Designing a minibinder against a peptidase A2 domain

How does a helical protein grip a surface of β-strands where greasy side chains lie among charged and polar ones? Covering nonpolar atoms is usually favorable, but any polar group stripped of water needs a new partner. That is the problem posed by this site on a peptidase A2 domain-containing protein from Leptolyngbyaceae.

Target sequence, possibly one domain of the protein: MSSKSIYRLQRYGTLFILRAVVMGETEDSRVLRLLVDTGSSFTVLSATILREIGCQADLSTRKISIMAAGGMIQAPTLQVPSFHCLGQQVENFRAIALDLPFNPLVNGLLGVDFLDRCGAVIDIKKSEIRVQPE

Starting minibinder, 81 residues: QNPDDVISQEEFEKIAKILLKILEILKKLKKNGKISRNELQRIVNLLFKIFRDIVKKGDYDQETVQKLEDAFYDMYEFINQ

A model of the two together, with the target as the first chain:
């Protein structure tokens, strides 16, 4: 596997964190620190940060049911004009828009939806993630 | 000249050094009040797009690619404080 496809993860105890960039319709960009989370089917991005780039829920916004700490909740999904993560750019990336207050160093979760898209292989021992070229 | 519009590894390394220098200069210009946050945002978005387009088309040394990517991410964090 070429070194092009291997990314270092920031390790914090048993947590693996990486950075991603979201870009909104107004050309605003924000870096998000995402927990790599194989236990999440969906990628979750900070609703606060998405609002700062002009992505926010309204009455027509699609919602889905997810399991949260206190039980099932309805969470909005939003399309983000551009999402750059693990060397890949995804236009009109749909993610759950939710603030997860349990860790101030983390602005979301990188879920299996994205990990599967890039064919990710997580190397726990080396704190690395390998992605497949398209 | 590259017929596939692919930059050589040697050329990429030169471009990476230039981009890193430009990012440092832009940071100083912002700190000195010579450009606004919005102007900086637009310039950095353009440079990031150029970087992504180059890397998408070629196969370059990963250490250099990630160093430059980290510098862009650091710049975005600087812009947003």
């Amino acid at each position: 596997m070429s070194s092009k496809s291997i990314y270092r993860l920031q390790r914090y105890g048993t947590l693996f964190i990486l950075r991603a960039v979201v870009m909104g319709e107004t050309e605003d960009s924000r870096v998000l620190r995402l927990l790599v989370d194989t236990g999440s089917s969906f990628t979750v991005l900070s609703a606060t940060i998405l609002r700062e780039i002009g992505c926010q829920a309204d009455l027509s916004t699609r919602k889905i049911s997810i399991m949260a700490a206190g039980g099932m909740i309805q969470a909005p999904t939003l399309q983000v004009p551009s999402f750059h993560c693990l060397g890949q750019q995804v236009e009109n990336f749909r993610a759950i828009a939710l603030d997860l207050p349990f860790n101030p160093l983390v602005n979301g979760l990188l879920g299996v939806d994205f990990l599967d898209r890039c064919g990710a292989v997580i190397d726990i021992k080396k704190s690395e993630i390998r992605v497949q070229p398209e | 000249q590259n017929p596939d519009d692919v930059i050589s590894q040697e050329e990429f390394e030169k471009i990476a050094k230039i981009l890193l220098k430009i990012l440092e200069i832009l940071k100083k210009l912002k700190k000195n009040g010579k450009i606004s946050r919005n102007e900086l945002q637009r310039i950095v978005n353009l440079l990031f797009k150029i970087f992504r387009d180059i890397v998408k088309k070629g196969d370059y040394d990963q250490e250099t690619v990630q160093k430059l990517e980290d510098a862009f991410y650091d710049m975005y964090e600087f812009i947003n404080q």

The binder meets the target mainly through its second and third helices. All structures here are computed, and each change's effect is inferred from how a predictive model rates the interface, with nothing measured. Every mutant is built on the current lead, the best design so far. Residues belong to the binder unless marked as the target's.

1. What happens with D to A at position 53, a helix 2 residue with no steady target contact? Predicted affinity increases, and this mutant becomes the current lead. A53 makes no steady contact either. Elsewhere, E69 gains a hydrogen bond to target Y7 and Y76 loses its packing against target V31, but these shifts do not clearly explain the gain.

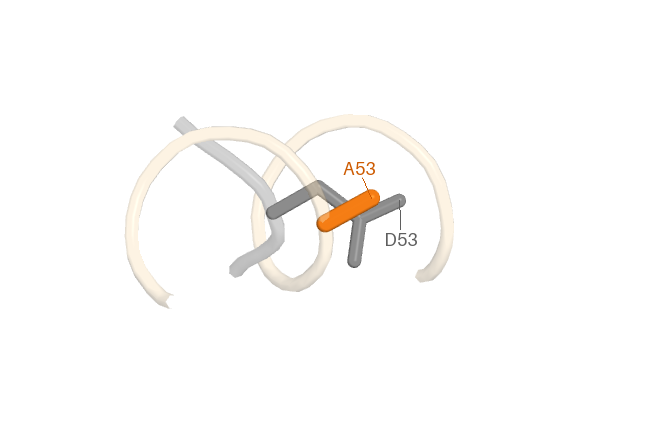
D to A at position 53, with the old side chain gray and the new one orange; target residues, otherwise blue, are too distant to appear. In every panel, a dashed line is a polar contact in that particular model; the description keeps to bonds found in a majority of the models.

2. What about Q to M at position 41, V to T at position 55 and Y to F at position 73? On helix 2, Q41 grazes target E27, D28 and S29, while V55 has no steady partner. On helix 3, Y73 lies against target R19, A20, V21 and H84, hydrogen bonding to the histidine. The modelled interface improves, and all three changes carry forward. M41 rests on target S29, and F73 still covers target R19, V21 and H84 without the hydrogen bonds. A plain ring may suit this partly greasy patch, though no single change can claim the credit.

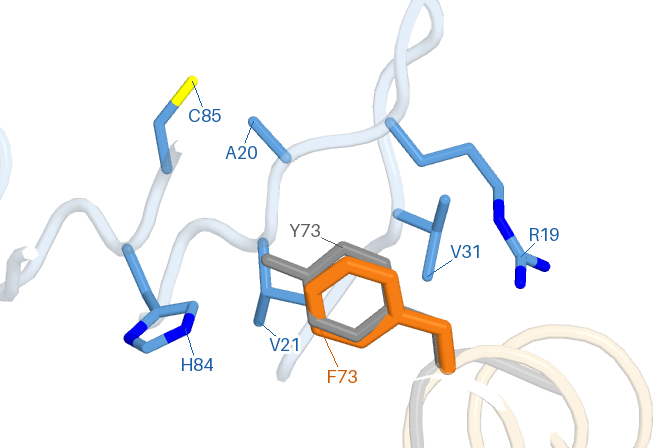
Y to F at position 73, among target R19, A20, V21, V31, H84 and C85.

3. K56, on helix 2, just brushes target E134, so what comes of K to R at position 56? Predicted affinity holds about steady, and the current lead stays. R56 settles against target E134 while R52 loses its packing on target H84, perhaps an even trade.

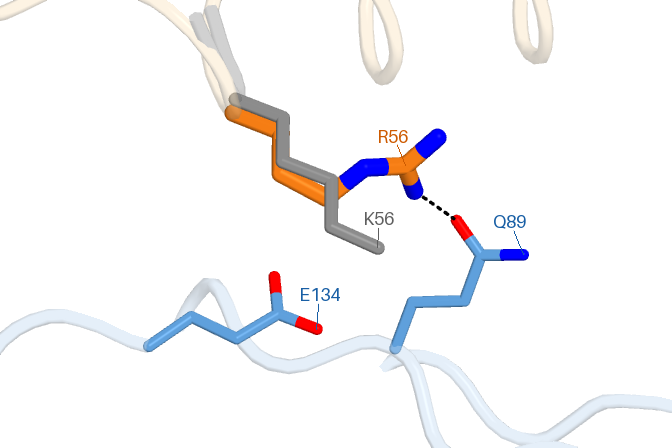
K to R at position 56, beside target Q89 and E134.

4. How does the binder take K to Y at position 56, G to M at position 58 and E to D at position 77? K56 brushes target E134, and the loop residue G58 has no steady contact. E77, on helix 3, forms salt bridges with target R19 and R33 and leans on target V31. The mutant scores about level with the current lead and is set aside. Y56 and M58 only skim the target, and D77 keeps just the bridge to target R33. A shorter acid seems tolerable, although new contacts elsewhere, including F48 against target V21, may compensate.

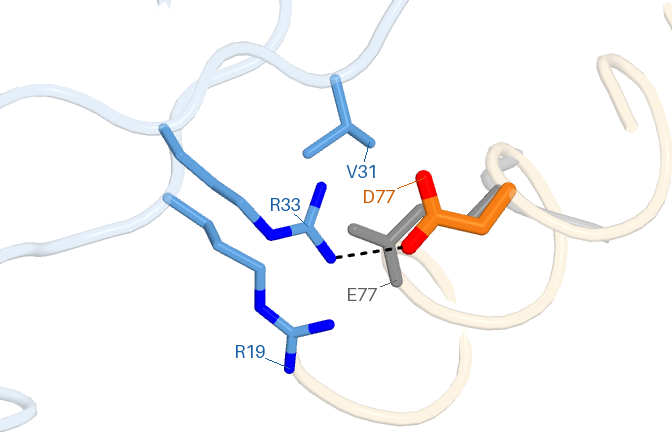
E to D at position 77, facing target R19, V31 and R33.

5. What follows from M to F at position 41 with R to P at position 52? M41 rests on target S29. R52, also on helix 2, lies against target H84, hydrogen bonds to the backbone of target G87 and pairs with target E134. The combination is predicted to diminish binding and is dropped. F41 touches target D28 and S29, while P52 meets only target Q89. Proline is the likelier culprit, since it removes the charge and tends to distort a helix.

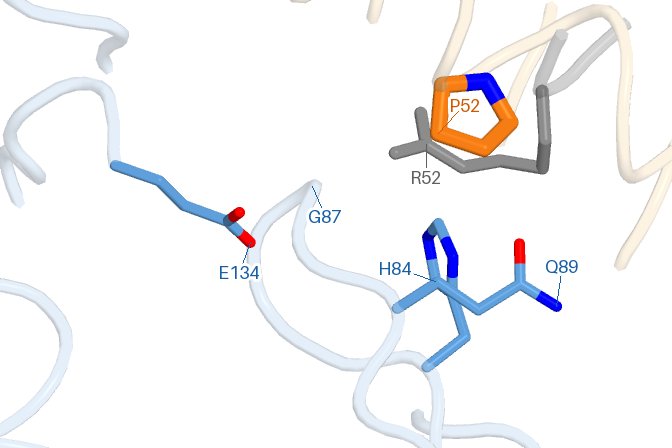
R to P at position 52, near target H84, G87, Q89 and E134.

6. On helix 3, E69 hydrogen bonds to target H84, and E77 bridges target R19 and R33. What if we make E to T at position 69 and E to D at position 77? The modelled interface is about as good as before, so the current lead stands. T69 has no steady contact, while D77 this time reaches both arginines. The bond from E69 looks dispensable, and position 77 again accepts either acid.

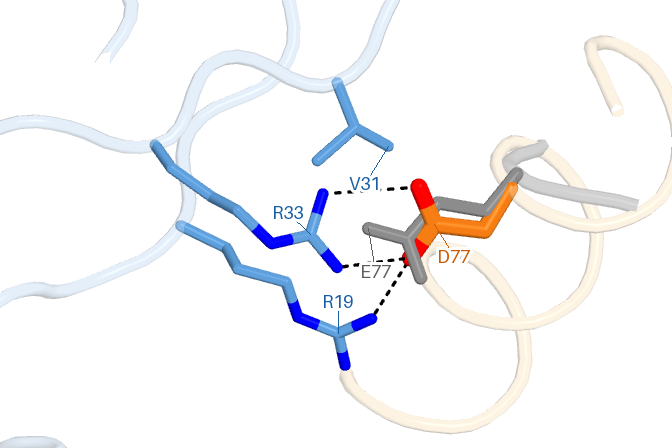
E to D at position 77, with target R19, V31 and R33.

7. What do you expect of D to F at position 70 and Y to I at position 76, both on helix 3? D70 forms a salt bridge with target R19, and Y76 covers target V21, S29 and V31. This mutant is a better predicted binder and becomes the current lead. F70 lies against target Y7, I76 adds target R30 to the tyrosine's partners, and E69 gains a hydrogen bond to target Y7. Added nonpolar packing from either change may outweigh the lost bridge, especially as D74 and E77 still pair with target R19.

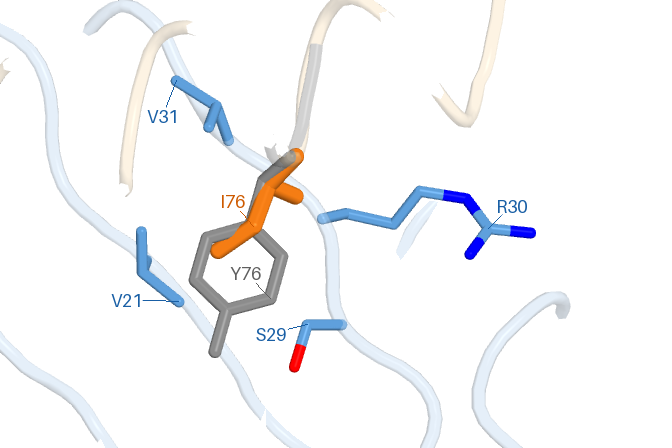
Y to I at position 76, against target V21, S29, R30 and V31.

8. Where do K to H at position 49 and F to D at position 73 take us? K49, on helix 2, touches target M23 and pairs with target E27, while F73 covers target R19, V21 and H84. Predicted affinity decreases sharply, and neither change is kept. The binder cannot be placed reliably, so there are no new contacts to read. Putting a charge where a ring covered valine is plausibly costly, and losing the lysine may add to it.

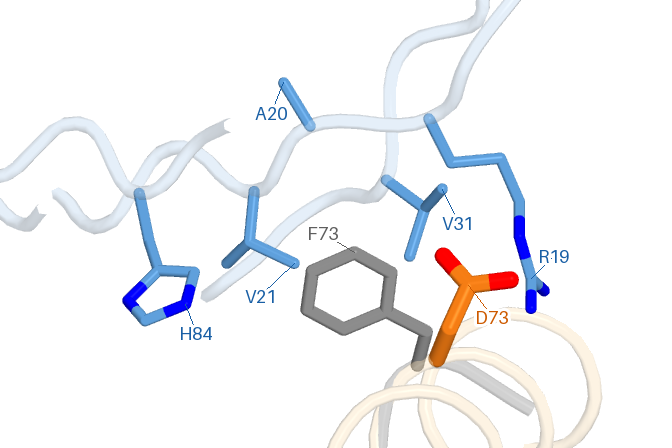
F to D at position 73, overlaid on the earlier pose with target R19, A20, V21, V31 and H84.

9. Does N to I at position 2, a loop residue without a steady target partner, make a difference? Predicted binding is essentially unchanged, and the current lead remains. I2 finds no partner either, presumably because it lies outside the interface.

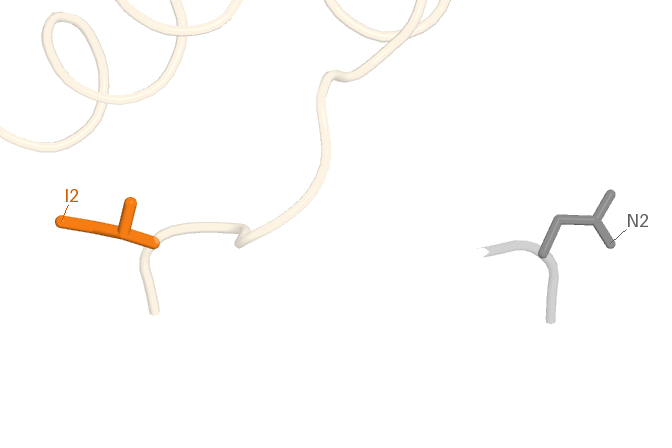
N to I at position 2, with the old binder laid onto the new pose and no target residue nearby.

10. How about N to P at position 45, R to E at position 52 and D to E at position 74? N45, on helix 2, touches target M23 and hydrogen bonds to target S29 and the backbone of target E27. R52 engages target H84 and E134, and D74, on helix 3, pairs with target R19. The modelled interface deteriorates, so the mutant is discarded. E74 preserves its bridge, but P45 retains only target M23, and E52 contacts target H84 and Q89 with no salt bridge. R37, M41 and K56 also lose contacts, suggesting that the proline, the reversed charge or both unsettle helix 2.

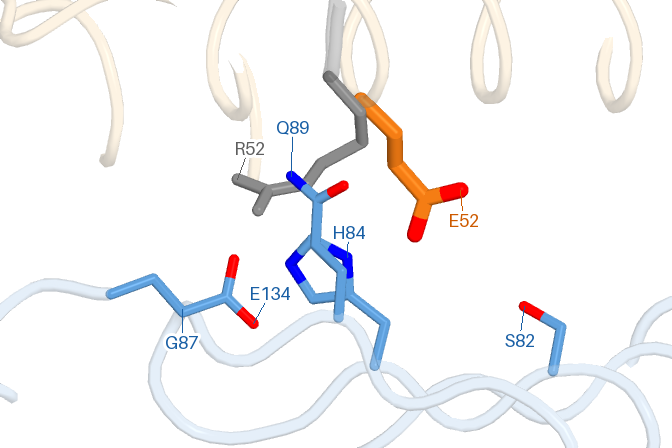
R to E at position 52, near target S82, H84, G87, Q89 and E134.

11. What results from N to H at position 45, E to V at position 77 and N to Y at position 80? N45 hydrogen bonds to target E27 and S29, E77 bridges target R19 and R33, and N80, on helix 3, hydrogen bonds to target R30 and the backbone of target S29. The mutant scores far below the current lead and is left behind. Its placement is too uncertain to assign contacts. Valine cannot make salt bridges, and rings may fit poorly where the small amides sat.

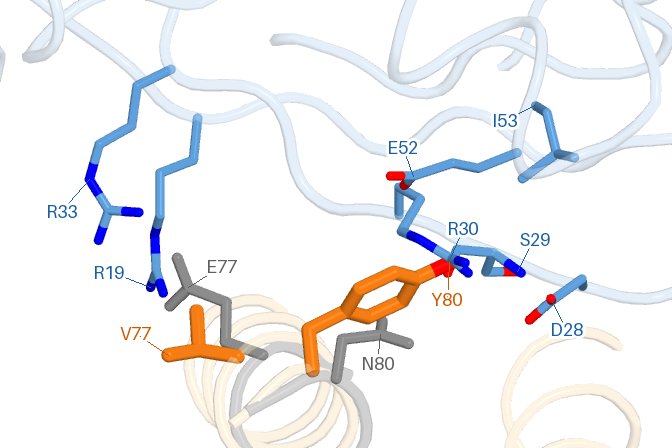
N to Y at position 80 and E to V at position 77, overlaid on the earlier pose near target R19, D28, S29, R30 and R33.

12. F73 covers target R19, V21 and H84, a helical turn from where E77 pairs with target R19 and R33. What happens with F to H at position 73 and E to L at position 77? This is a much poorer predicted binder, and the current lead stays. No trustworthy pose emerges. The likely trouble is a more polar ring over the valine, a greasy side chain between the arginines, or both.

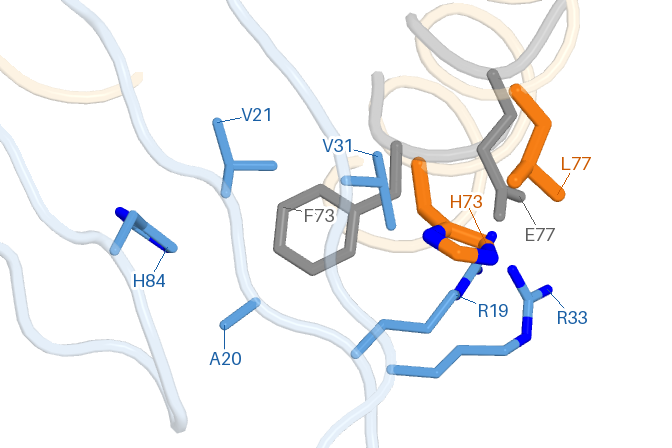
F to H at position 73 and E to L at position 77, overlaid on the earlier pose near target R19, V21, V31, R33 and H84.

13. And Q to N at position 1, in a loop with no steady hold on the target? Predicted affinity hardly moves, and the change is not adopted. N1 also lacks a steady contact, so the amide's length probably matters little.

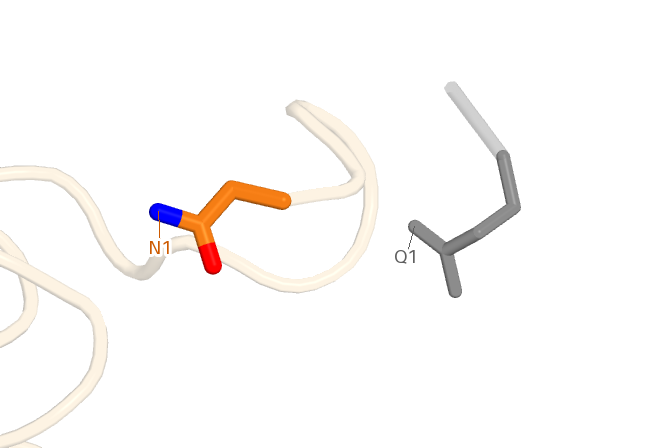
Q to N at position 1, with the old binder laid onto the new pose and no target residue in range.

14. What do R to Q at position 37 and F to Y at position 73 do together? R37, on helix 2, pairs with target D28 while sitting near the like charge of target R30, and F73 covers target R19, V21 and H84. They are predicted to diminish binding, and both are dropped. Q37 has no steady contact, and Y73 keeps target R19 and V21 but loses the histidine. This fits a preference for phenylalanine, as in mutant 2, but the missing salt bridge could equally be responsible.

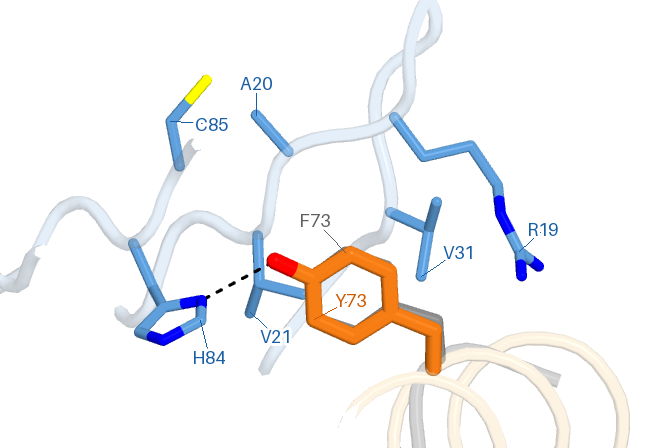
F to Y at position 73, among target R19, A20, V21, V31, H84 and C85.

15. How would you judge K to S at position 56, E to Y at position 69 and E to W at position 77? K56 rests on target E134, E69 hydrogen bonds to target Y7 and H84, and E77 bridges target R19 and R33. The modelled interface deteriorates severely, and the current lead stands. There is no dependable pose to inspect. Suspicion falls on position 77, since mutants 11 and 12 also remove its acid, though always alongside other changes.

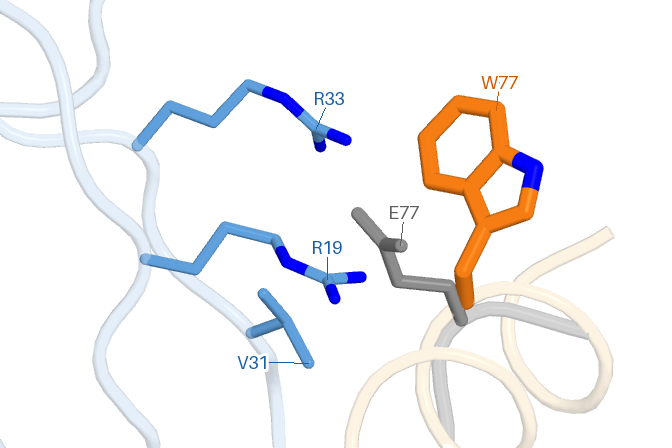
E to W at position 77, overlaid on the earlier pose with target R19, V31 and R33.

16. What of D to E at position 59, a loop residue with no steady target contact? The mutant scores about the same as the current lead, which is retained. E59 only grazes target M1, probably too lightly to matter.

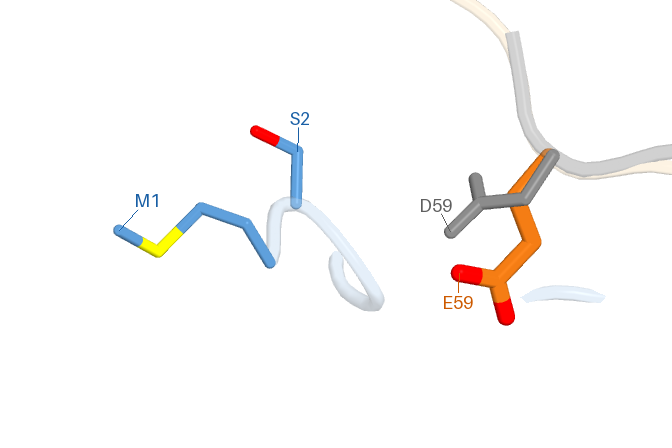
D to E at position 59, near target M1 and S2.

17. What comes of N to A at position 45, R to K at position 52 and N to S at position 80? The asparagines hydrogen bond along the target strand bearing E27, S29 and R30, while R52 engages target H84 and E134. Predicted affinity decreases, and the changes are not kept. A45 merely skims target M23, K52 bonds only to the backbone of target G87, and S80 holds only the backbone of target S29. E69 and F73 also lose target H84. Several modest losses probably add up.

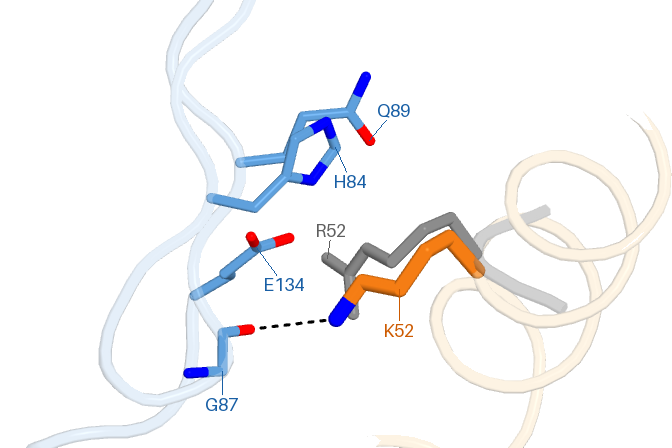
R to K at position 52, near target H84, G87, Q89 and E134.

The best design overall is mutant 7, which carries M41, A53, T55, F70, F73 and I76. It is a far better predicted binder than the start, and its interface is modelled with confidence.

Final sequence: QNPDDVISQEEFEKIAKILLKILEILKKLKKNGKISRNELMRIVNLLFKIFRAITKKGDYDQETVQKLEFAFFDMIEFINQ

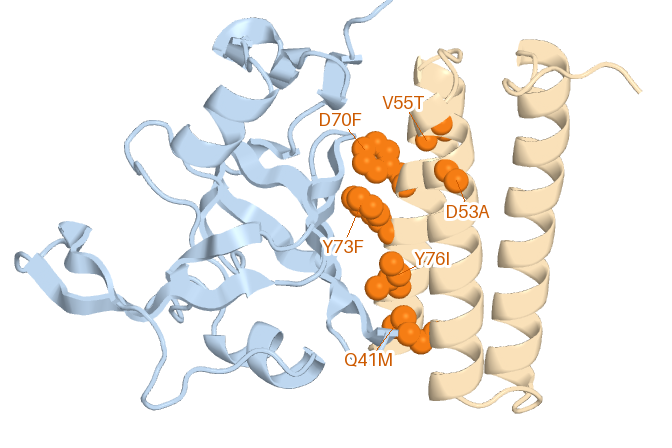
The final complex, with the target pale blue, the binder pale orange and side chains that differ from the start as orange spheres.

So what does this target want? On helix 3, the predictions favor nonpolar packing flanked by acids: F70 on target Y7, F73 over target R19, V21 and H84, and I76 against target V21 and V31. Positions 74 and 77 supply the acids that meet target R19 and R33, with either D or E tolerated at 77.

Around this core, they favor small amides at 45 and 80 to hydrogen bond with the target strand, methionine at 41 against target S29, and arginines at 37 and 52 to pair with target D28 and E134. K49 adds a bridge to target E27. Alanine is preferred to aspartate at 53, for reasons the contacts leave open, while the changes tried at loop positions 1, 2 and 59 offer little.

The predictions argue against removing the acid at 77, putting a charged or polar residue at 73, placing proline in helix 2, and enlarging or trimming the two asparagines. Most of these lessons come from combined changes, so the overall pattern is firmer than the verdict on any one residue.